Engineer: The binder covers a mostly helical patch, with adjoining loops, on the divalent-cation tolerance protein CutA from Chlamydiota.

The target sequence is MSHKWPICVNKKGFVQIYWTCGSIGEAREIACYLVENHLVACANIIPNVESVYLWKEKLESGAEVKVIFKTREEKFEAVKETILQRCSYDVPEILQVPITDGHQPYLDWVASQMPKP

The starting antibody Fv is VH: DVQLQESGPSLVKPSQTLSLTCSVTGDSVTRGLSSWIRKFPGNRLEYMGFVKSNGKAYYNPSLKSRISITRDTSKNQYYLDLNSVTTEDTATYYCANPDLEYWGQGTLVTVSA VL: DIVLTQSPATLSVTPGNSVSLSCRASQSVSILLHWYQQKSHESPRLLIKYASILESGIPSRFSGSGSGTDFTLSINSVETEDFGMYFCQQSYKRTGTFGGGTKLEIK

Co-folded model of the target and the binder:
Amino acid sequence: MSHKWPICVNKKGFVQIYWTCGSIGEAREIACYLVENHLVACANIIPNVESVYLWKEKLESGAEVKVIFKTREEKFEAVKETILQRCSYDVPEILQVPITDGHQPYLDWVASQMPKP
Amino acid sequence: DVQLQESGPSLVKPSQTLSLTCSVTGDSVTRGLSSWIRKFPGNRLEYMGFVKSNGKAYYNPSLKSRISITRDTSKNQYYLDLNSVTTEDTATYYCANPDLEYWGQGTLVTVSA
Amino acid sequence: DIVLTQSPATLSVTPGNSVSLSCRASQSVSILLHWYQQKSHESPRLLIKYASILESGIPSRFSGSGSGTDFTLSINSVETEDFGMYFCQQSYKRTGTFGGGTKLEIK
């Protein structure tokens, strides 16, 4: 009998979206836009993130801004495409992280910010 | 609050360059996407291209060799240049910012000899 | 290119009745589908963004639904001011494309 991983269906349907950009102004502008259009419930903006990486085999570091959104899973593509159209980076960090559990009143609030049509 | 106004010639001869200006008031031209759209006779709309807040432009592939979209932030304006026009470029030209949320009134440009 | 097919091409309606306008995409555009109204001698006006979000200042008789490839604009109890052209537009791929439009006219 073959073993299969259970299909992990996110029955709550909530995700965090991680986005990194180069300036606080861009972070604020795009975050406000996404919240106002009900594509995300909220954004946490973390200024002054120090990023360390290799670029063309050279160790580099720089200051960036990280933004964390909370939203429904079905909104991810729209959020991603909106950021890609507006952001300055050609290949920005945009990652989806499923929320597997949480404080239910908080999750209820997230759902309330993006009512179903 | 945001207002956009297209300006430029209403008549252009074939093979010339069509040059239009969009003047933006009530917001910065660098907020969001600054776009050019045209409407052909027969009600077909074509998204021509846009310039992002960082100044990088993206063009409809069907126009890429002929189109240029630039801006002047000090005048709060952005521009369309369409090279080597033909009668098929006769259309009403609109600017829109941010993204496609607010549109100008449109300007009819006729390409004829 | 993503082709947006709108149907019907023309829709005749008596004021007070409700209507639905269809937009079908040749491939999935997620919820990145927007609806515009254009009346004679006017510029297009954004009605619905991201498939279902009503733009500020647009009457609540307008609503949108759908995701992926099939989208609907609904007008509950059409008013005389609603007659004109309606366009869908996708923003999934740059620089986006518009549908061919539906003309809503008085019966």
């Amino acid at each position: 009998m073959s073993h299969k991983w259970p299909i992990c269906v996110n029955k709550k349907g909530f995700v965090q979206i991680y986005w990194t950009c180069g300036s606080i102004g861009e972070a604020r502008e795009i975050a406000c836009y996404l919240v106002e259009n009900h594509l995300v419930a909220c954004a946490n903006i973390i200024p002054n993130v120090e990023s360390v990486y290799l670029w063309k085999e050279k160790l580099e570091s720089g200051a960036e801004v990280k933004v964390i959104f909370k939203t429904r899973e079905e909104k991810f593509e729209a959020v991603k495409e909106t950021i890609l159209q507006r952001c300055s980076y050609d290949v920005p960090e945009i990652l989806q992280v499923p929320i597997t559990d949480g404080h239910q009143p908080y999750l209820d609030w997230v759902a309330s910010q993006m009512p179903k049509p | 609050d945001v207002q956009l106004q297209e300006s430029g010639p209403s008549l252009v001869k074939p093979s010339q360059t069509l040059s239009l200006t969009c003047s933006v008031t009530g917001d910065s031209v660098t907020r969001g996407l600054s776009s050019w759209i045209r409407k052909f006779p027969g009600n077909r709309l074509e998204y021509m291209g846009f310039v992002k807040s960082n100044g990088k432009a993206y063009y409809n592939p069907s126009l890429k060799s002929r189109i240029s979209i630039t801006r002047d932030t000090s005048k709060n304006q952005y521009y369309l240049d369409l090279n080597s026009v033909t009668t098929e470029d006769t259309a009403t030209y609109y600017c829109a910012n941010p993204d496609l949320e607010y549109w100008g009134q449109g300007t009819l440009v006729t390409v004829s000899a | 290119d993503i082709v947006l097919t709108q149907s019907p091409a023309t829709l005749s309606v008596t004021p007070g009745n409700s209507v639905s306008l269809s937009c079908r995409a040749s491939q999935s555009v997620s919820i990145l589908l927007h609806w515009y109204q254009q009346k004679s001698h006017e510029s297009p006006r954004l009605l619905i963004k991201y498939a279902s979000i009503l733009e500020s200042g647009i009457p609540s008789r307008f609503s949108g639904s759908g995701s992926g490839t099939d989208f609907t604009l609904s007008i509950n109890s059409v008013e005389t001011e609603d007659f004109g052209m309606y366009f869908c537009q996708q923003s999934y791929k740059r620089t986006g494309t518009f549908g061919g439009g539906t003309k809503l006219e008085i019966k």

Analyst: Every structure and effect on binding here is computed by a model, not measured. Numbering runs sequentially along each chain, with no antibody scheme.

Engineer: The first mutant combines heavy Lys52→Asn and light Ile53→Leu. The lysine hydrogen-bonds to the backbone of target Leu84 and Cys87 and rests against Arg86; the isoleucine meets target His38. Could these replacements weaken the interaction?

Analyst: Unlikely; they should strengthen it, and this becomes the working design. Asn52 bonds to target Gln85's backbone, and light Leu53 adds contact with target Asn37. Heavy Phe50 now meets target Gln85, and heavy Ser53 bonds to target Glu29. The shorter asparagine may let its loop settle, though either replacement could be responsible.

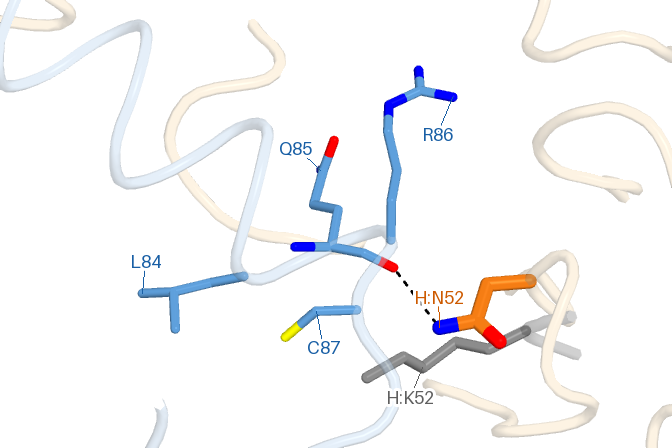
Heavy Lys52→Asn beside target Leu84 to Cys87, with the old side chain gray, the new one orange and target residues blue. Dashes in these pictures mark polar contacts in a single prediction; the discussion ignores those that don't recur across predictions.

Engineer: Light Ser91 bonds through its backbone to target Gln85. What's Ser91→Phe likely to do to binding?

Analyst: Likely enhance it, so it carries forward. The bond stays, and the ring lies against Gln85. A larger nonpolar side chain probably fills space that serine leaves empty.

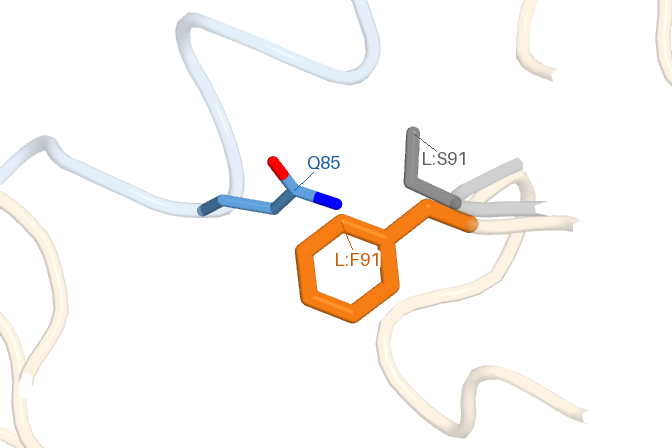
Light Ser91→Phe beside target Gln85.

Engineer: Light Leu32 sits against target Ala78 and Glu81. Does Leu32→Arg show enhanced predicted affinity over the working design?

Analyst: No, greatly diminished, and the model finds no reliable placement for the antibody. Despite the nearby glutamate, a long, charged side chain probably suits this spot against the helix poorly.

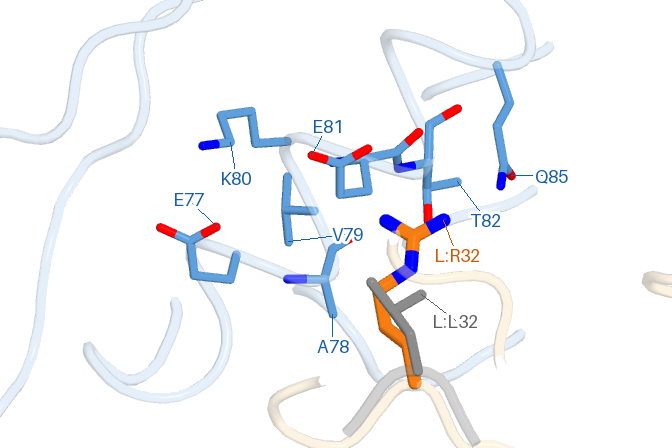
Light Leu32→Arg laid onto the earlier design's pose, near target Ala78, Glu81 and Thr82.

Engineer: Light Ser30 only grazes target Glu74, Glu77 and Ala78. Could Ser30→Asp weaken the interaction?

Analyst: Unlikely; it should stay similar, and serine remains. Aspartate contacts Glu77, while heavy Lys56 loses its bond to target Ser88. This peripheral position seems to tolerate even an acid beside acids.

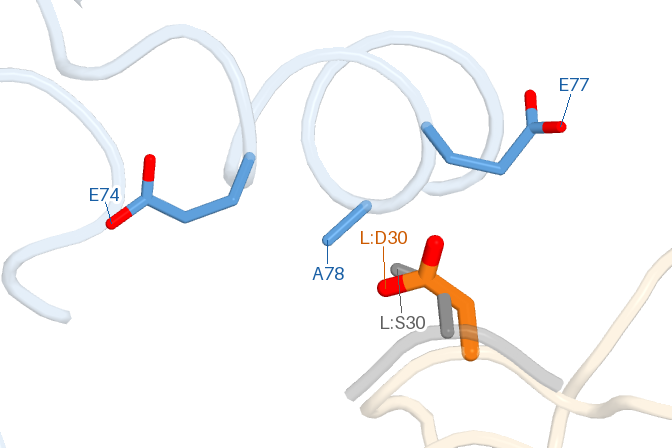
Light Ser30→Asp near target Glu74, Glu77 and Ala78.

Engineer: Next come heavy Asn52→Asp, heavy Tyr58→Thr and light Ser52→Phe. Asn52 now bonds to the backbone of target Gln85 and Cys87, Tyr58 skims target Leu84 and Gln85, and Ser52 meets target Pro117. What are they likely to do to binding?

Analyst: Likely diminish it greatly. Asp52 loses those bonds and Thr58 has no stable contact, although light Phe52 adds target Lys116. Aspartate cannot donate hydrogen bonds to backbone carbonyls as asparagine can, a plausible cause that this combination doesn't isolate.

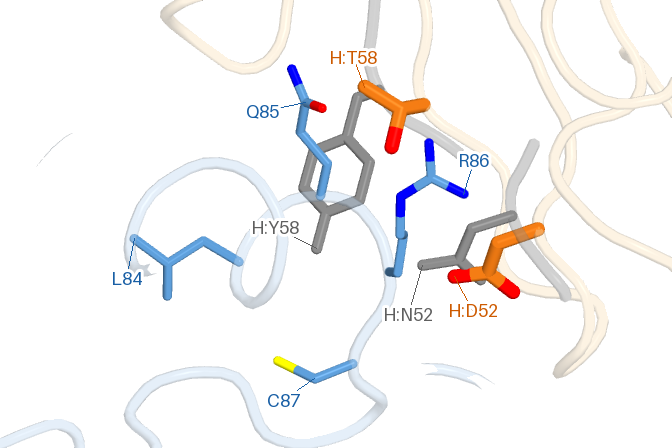
Heavy Asn52→Asp and Tyr58→Thr near target Leu84 to Cys87.

Engineer: Does heavy Asn52→Lys alone, changing that same backbone-bonding residue, show enhanced predicted affinity?

Analyst: No, diminished. Lysine bonds to the backbone of target Leu84 and Cys87, but the heavy Phe50 contact with target Gln85 and the heavy Ser53 bond to target Glu29 disappear. Its length may unsettle its neighbours, which suggests asparagine contributes to the first mutant's gain.

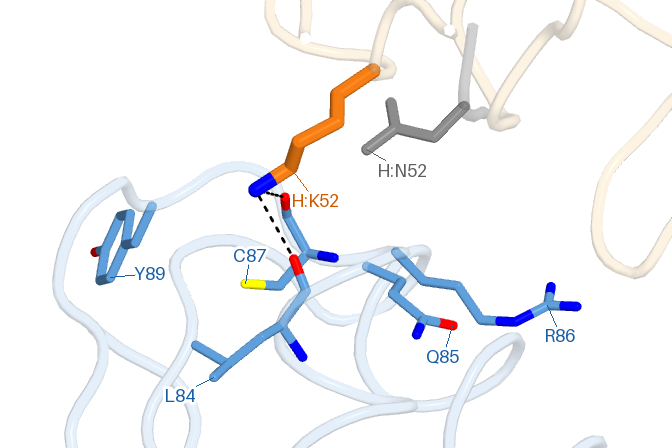
Heavy Asn52→Lys beside target Leu84 to Cys87 and Tyr89.

Engineer: Take heavy Asp99→Gly with light Ser30→Gly and Tyr92→Phe. Asp99 forms a salt bridge with target Arg86, Ser30 brushes the helix, and Tyr92 bonds to target Glu77 and rests on Glu81. Could these weaken the interaction?

Analyst: Yes, they likely weaken it greatly. Neither glycine holds a contact, and Phe92, lacking the hydroxyl, keeps only Glu81. The lost salt bridge and hydrogen bond are both plausible causes.

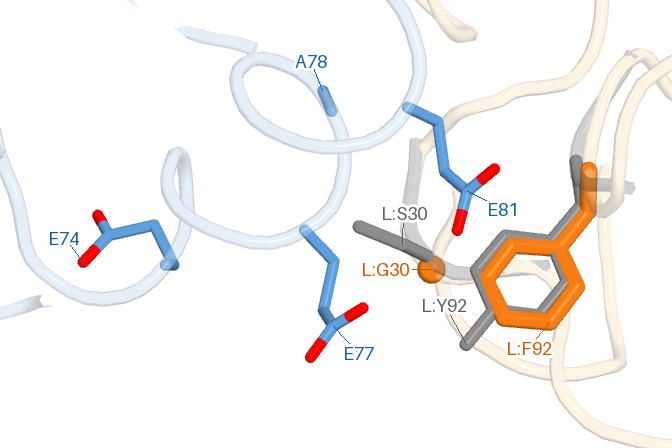
Light Tyr92→Phe and Ser30→Gly near target Glu74, Glu77, Ala78 and Glu81.

Engineer: Heavy Phe50 lies against target Gln85. What's Phe50→Arg likely to do to binding?

Analyst: Likely nothing, so phenylalanine stays. Arginine bonds to Gln85's backbone, but heavy Asn52 loses target Arg86 and Cys87, and light Phe91 no longer leans on Gln85. Gains and losses may cancel.

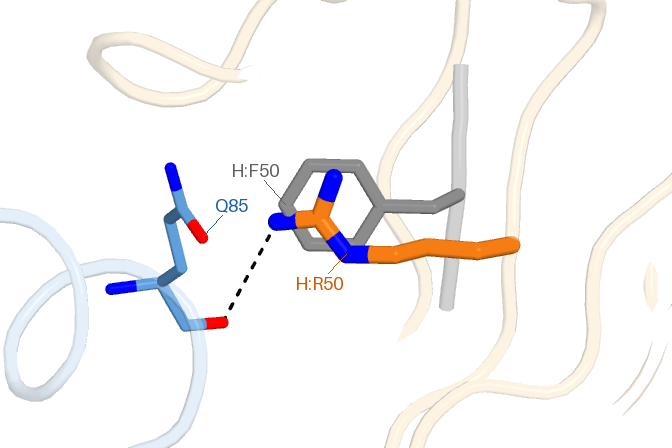
Heavy Phe50→Arg beside target Gln85.

Engineer: Heavy Tyr58 makes only glancing contact with target Leu84 and Gln85. Does Tyr58→Ile show enhanced predicted affinity?

Analyst: No, comparable, and it isn't kept. Isoleucine is just as loosely engaged, so the ring probably contributes little.

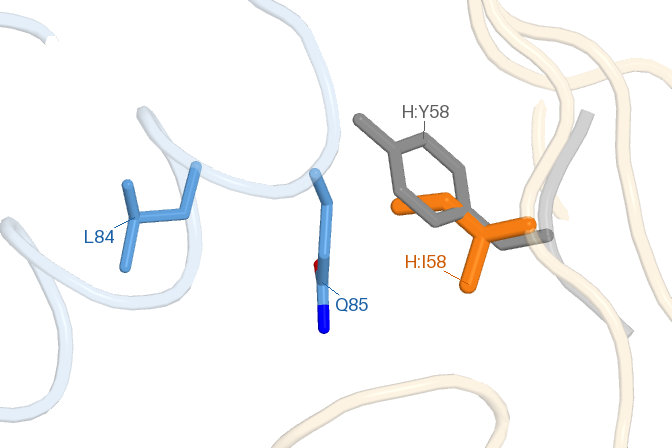
Heavy Tyr58→Ile near target Leu84 and Gln85.

Engineer: Consider light Ser30→Gly, Ile31→Ser and Tyr92→Pro. Ser30 skims the helix, Ile31 covers target Ala78, and Tyr92 engages target Glu77 and Glu81. Could they weaken the interaction?

Analyst: Yes, likely by a large margin. Gly30 loses touch, Ser31 scarcely reaches Ala78, and Pro92 drops the Glu77 bond and only grazes Glu81. Together, the smaller side chains probably leave the helix poorly covered.

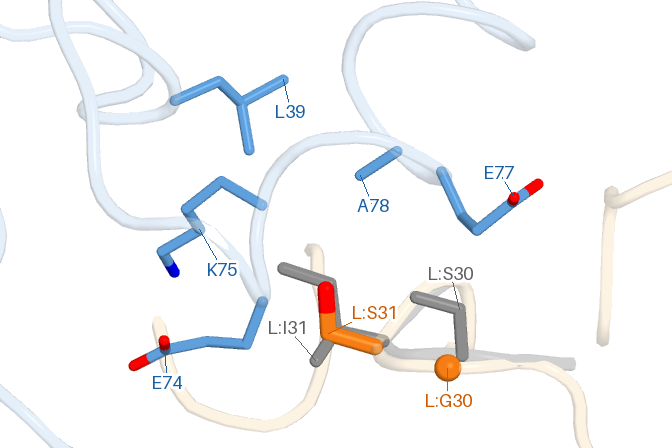
Light Ile31→Ser and Ser30→Gly near target Leu39, Glu74, Glu77 and Ala78.

Engineer: Now heavy Gly32→Leu, heavy Phe50→Ser and light Ser52→Phe. Gly32 brushes target Glu29 and Arg86, Phe50 meets target Gln85, and Ser52 meets target Pro117. What are they likely to do to binding?

Analyst: Likely diminish it sharply. Light Phe52 keeps Pro117, but neither new heavy residue holds a contact, and heavy Leu33 loses target Arg86. Leucine may crowd its loop while serine leaves a gap; their shares can't be separated.

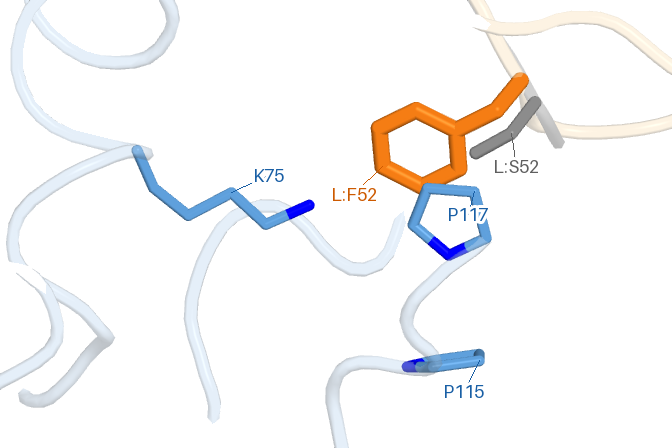
Light Ser52→Phe near target Lys75, Pro115 and Pro117.

Engineer: This mutant has heavy Asn54→Pro with light Tyr92→His and Lys93→Gly. Asn54 bonds to target Arg86's backbone and touches Ser88, Tyr92 engages target Glu77 and Glu81, and Lys93 scarcely reaches Glu81. Does it show enhanced predicted affinity?

Analyst: Yes, enhanced, and all three enter the working design. Pro54 nestles against target Cys87 and Ser88, His92 keeps the Glu77 bond, and Gly93's backbone bonds to target Glu81 and Gln85. Heavy Asp99 also gains a bond to target Tyr33. Proline may steady one loop while glycine lets another approach, but none earns individual credit.

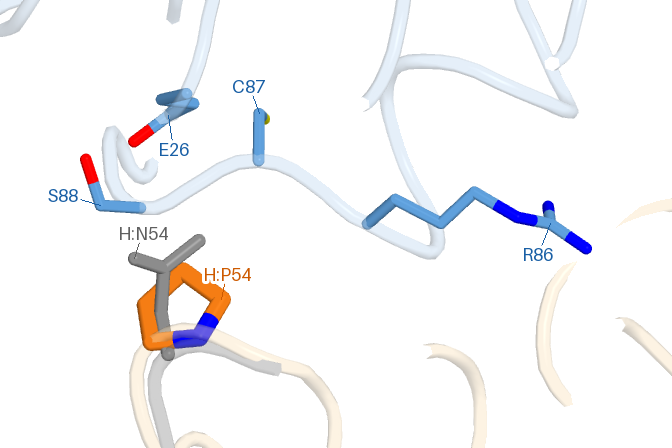
Heavy Asn54→Pro near target Glu26, Arg86, Cys87 and Ser88.

Engineer: Then light Leu32→Glu, Tyr50→Ile and Gly93→Lys. Leu32 covers target Ala78 and Glu81, Tyr50 bonds to target Tyr33 and touches Asn37 and Leu39, and Gly93 makes those backbone bonds. Could these weaken the interaction?

Analyst: Yes, likely severely. Glu32 retains only Ala78, Ile50 only Asn37, and Lys93 loses the bonds. Repulsion from target Glu81 and the missing tyrosine may both contribute.

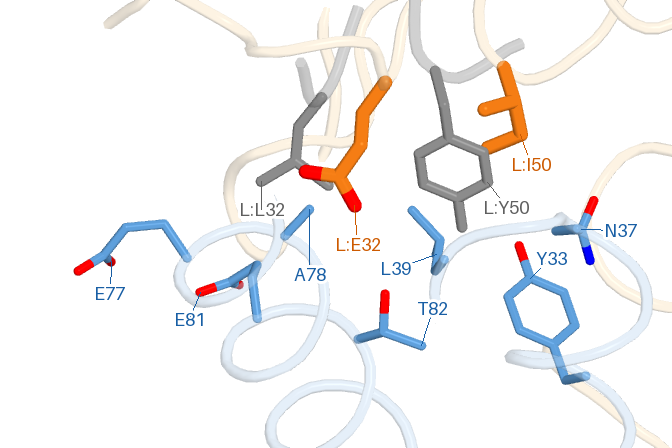
Light Tyr50→Ile and Leu32→Glu near target Tyr33, Asn37, Leu39, Ala78 and Glu81.

Engineer: Light Phe91 both bonds to and leans on target Gln85. What's Phe91→Leu likely to do to binding?

Analyst: Likely nothing, and phenylalanine stays. The backbone bond survives, though the side-chain contact goes and heavy Asp99 loses target Tyr33. Nonpolar bulk may be enough here; the contacts alone don't explain the tie.

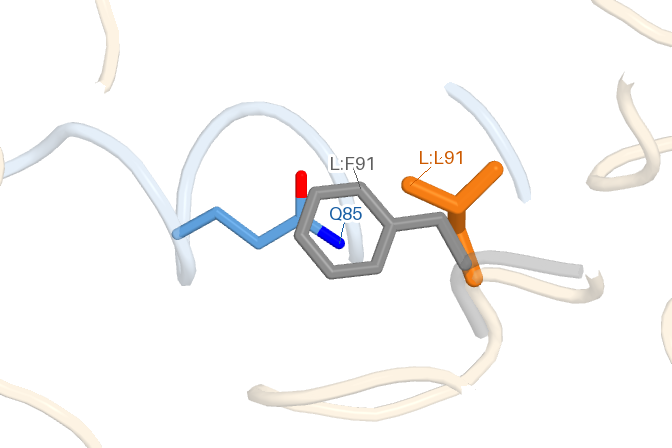
Light Phe91→Leu beside target Gln85.

Engineer: Heavy Asn52 still bonds to the backbone of target Gln85 and Cys87. Does Asn52→Lys show enhanced predicted affinity over the current working design?

Analyst: No, diminished. Lysine keeps those bonds and adds target Leu84, yet heavy Phe50 and Ser53 again lose their partners. An extra bond apparently doesn't repay disturbing the loop.

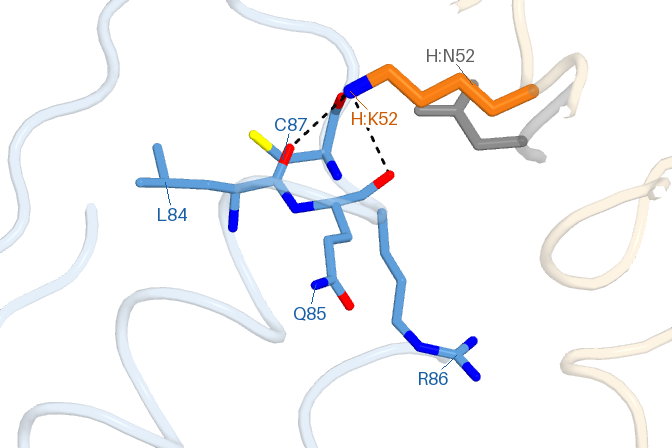
Heavy Asn52→Lys beside target Leu84 to Cys87.

Engineer: Heavy Gly32 now bonds through its backbone to target Glu29, and heavy Leu33 rests on target Arg86. Could Gly32→Ala with Leu33→Phe weaken the interaction?

Analyst: Yes, they likely weaken it. Phe33 keeps Arg86, but Ala32 loses the bond. The loop may need glycine's flexibility, although neither mutant at position 32 changes it alone.

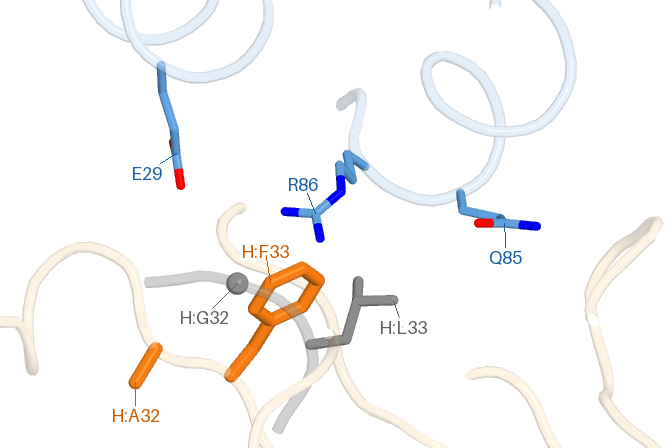
Heavy Leu33→Phe and Gly32→Ala near target Glu29, Gln85 and Arg86.

Engineer: Which design is best overall?

Analyst: The one carrying heavy Lys52→Asn and Asn54→Pro, with light Ile53→Leu, Ser91→Phe, Tyr92→His and Lys93→Gly. It is predicted to bind far better than the start, with a confidently modelled interface.

Its sequence is VH: DVQLQESGPSLVKPSQTLSLTCSVTGDSVTRGLSSWIRKFPGNRLEYMGFVNSPGKAYYNPSLKSRISITRDTSKNQYYLDLNSVTTEDTATYYCANPDLEYWGQGTLVTVSA VL: DIVLTQSPATLSVTPGNSVSLSCRASQSVSILLHWYQQKSHESPRLLIKYASLLESGIPSRFSGSGSGTDFTLSINSVETEDFGMYFCQQFHGRTGTFGGGTKLEIK

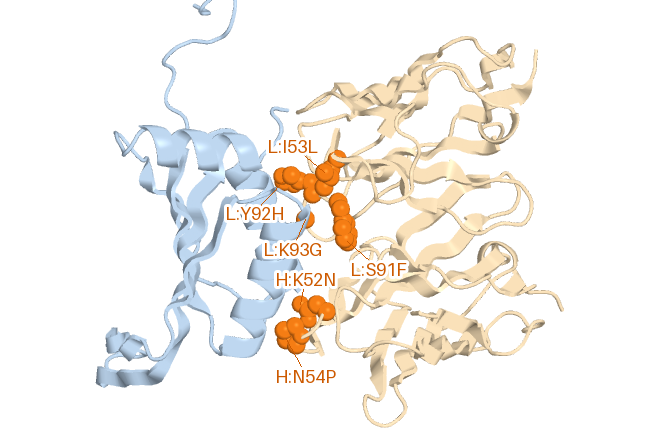
The whole final complex, with the target pale blue, the binder pale orange and side chains that differ from the start as orange spheres.

Engineer: So what does this target want?

Analyst: Along target Gln85 to Ser88, the predictions favor a compact hydrogen-bond donor, asparagine, at heavy 52, with phenylalanine or leucine at light 91. Over target Ala78 they favor nonpolar light Ile31 and Leu32.

With less individual evidence, they favor acidic heavy Asp99 facing target Arg86, aromatic light Tyr50 against target Tyr33, a side chain at light 92 that bonds to target Glu77, proline at heavy 54, and glycines at heavy 32 and light 93. Heavy Lys56 keeps its salt bridge to target Asp90, though no mutant tests it.

Light 30, heavy 50 and heavy 58 each tolerate a replacement without predicted gain. The predictions argue against lysine at heavy 52, arginine at light 32, and combinations that strip away salt bridges, hydrogen bonds or nonpolar cover.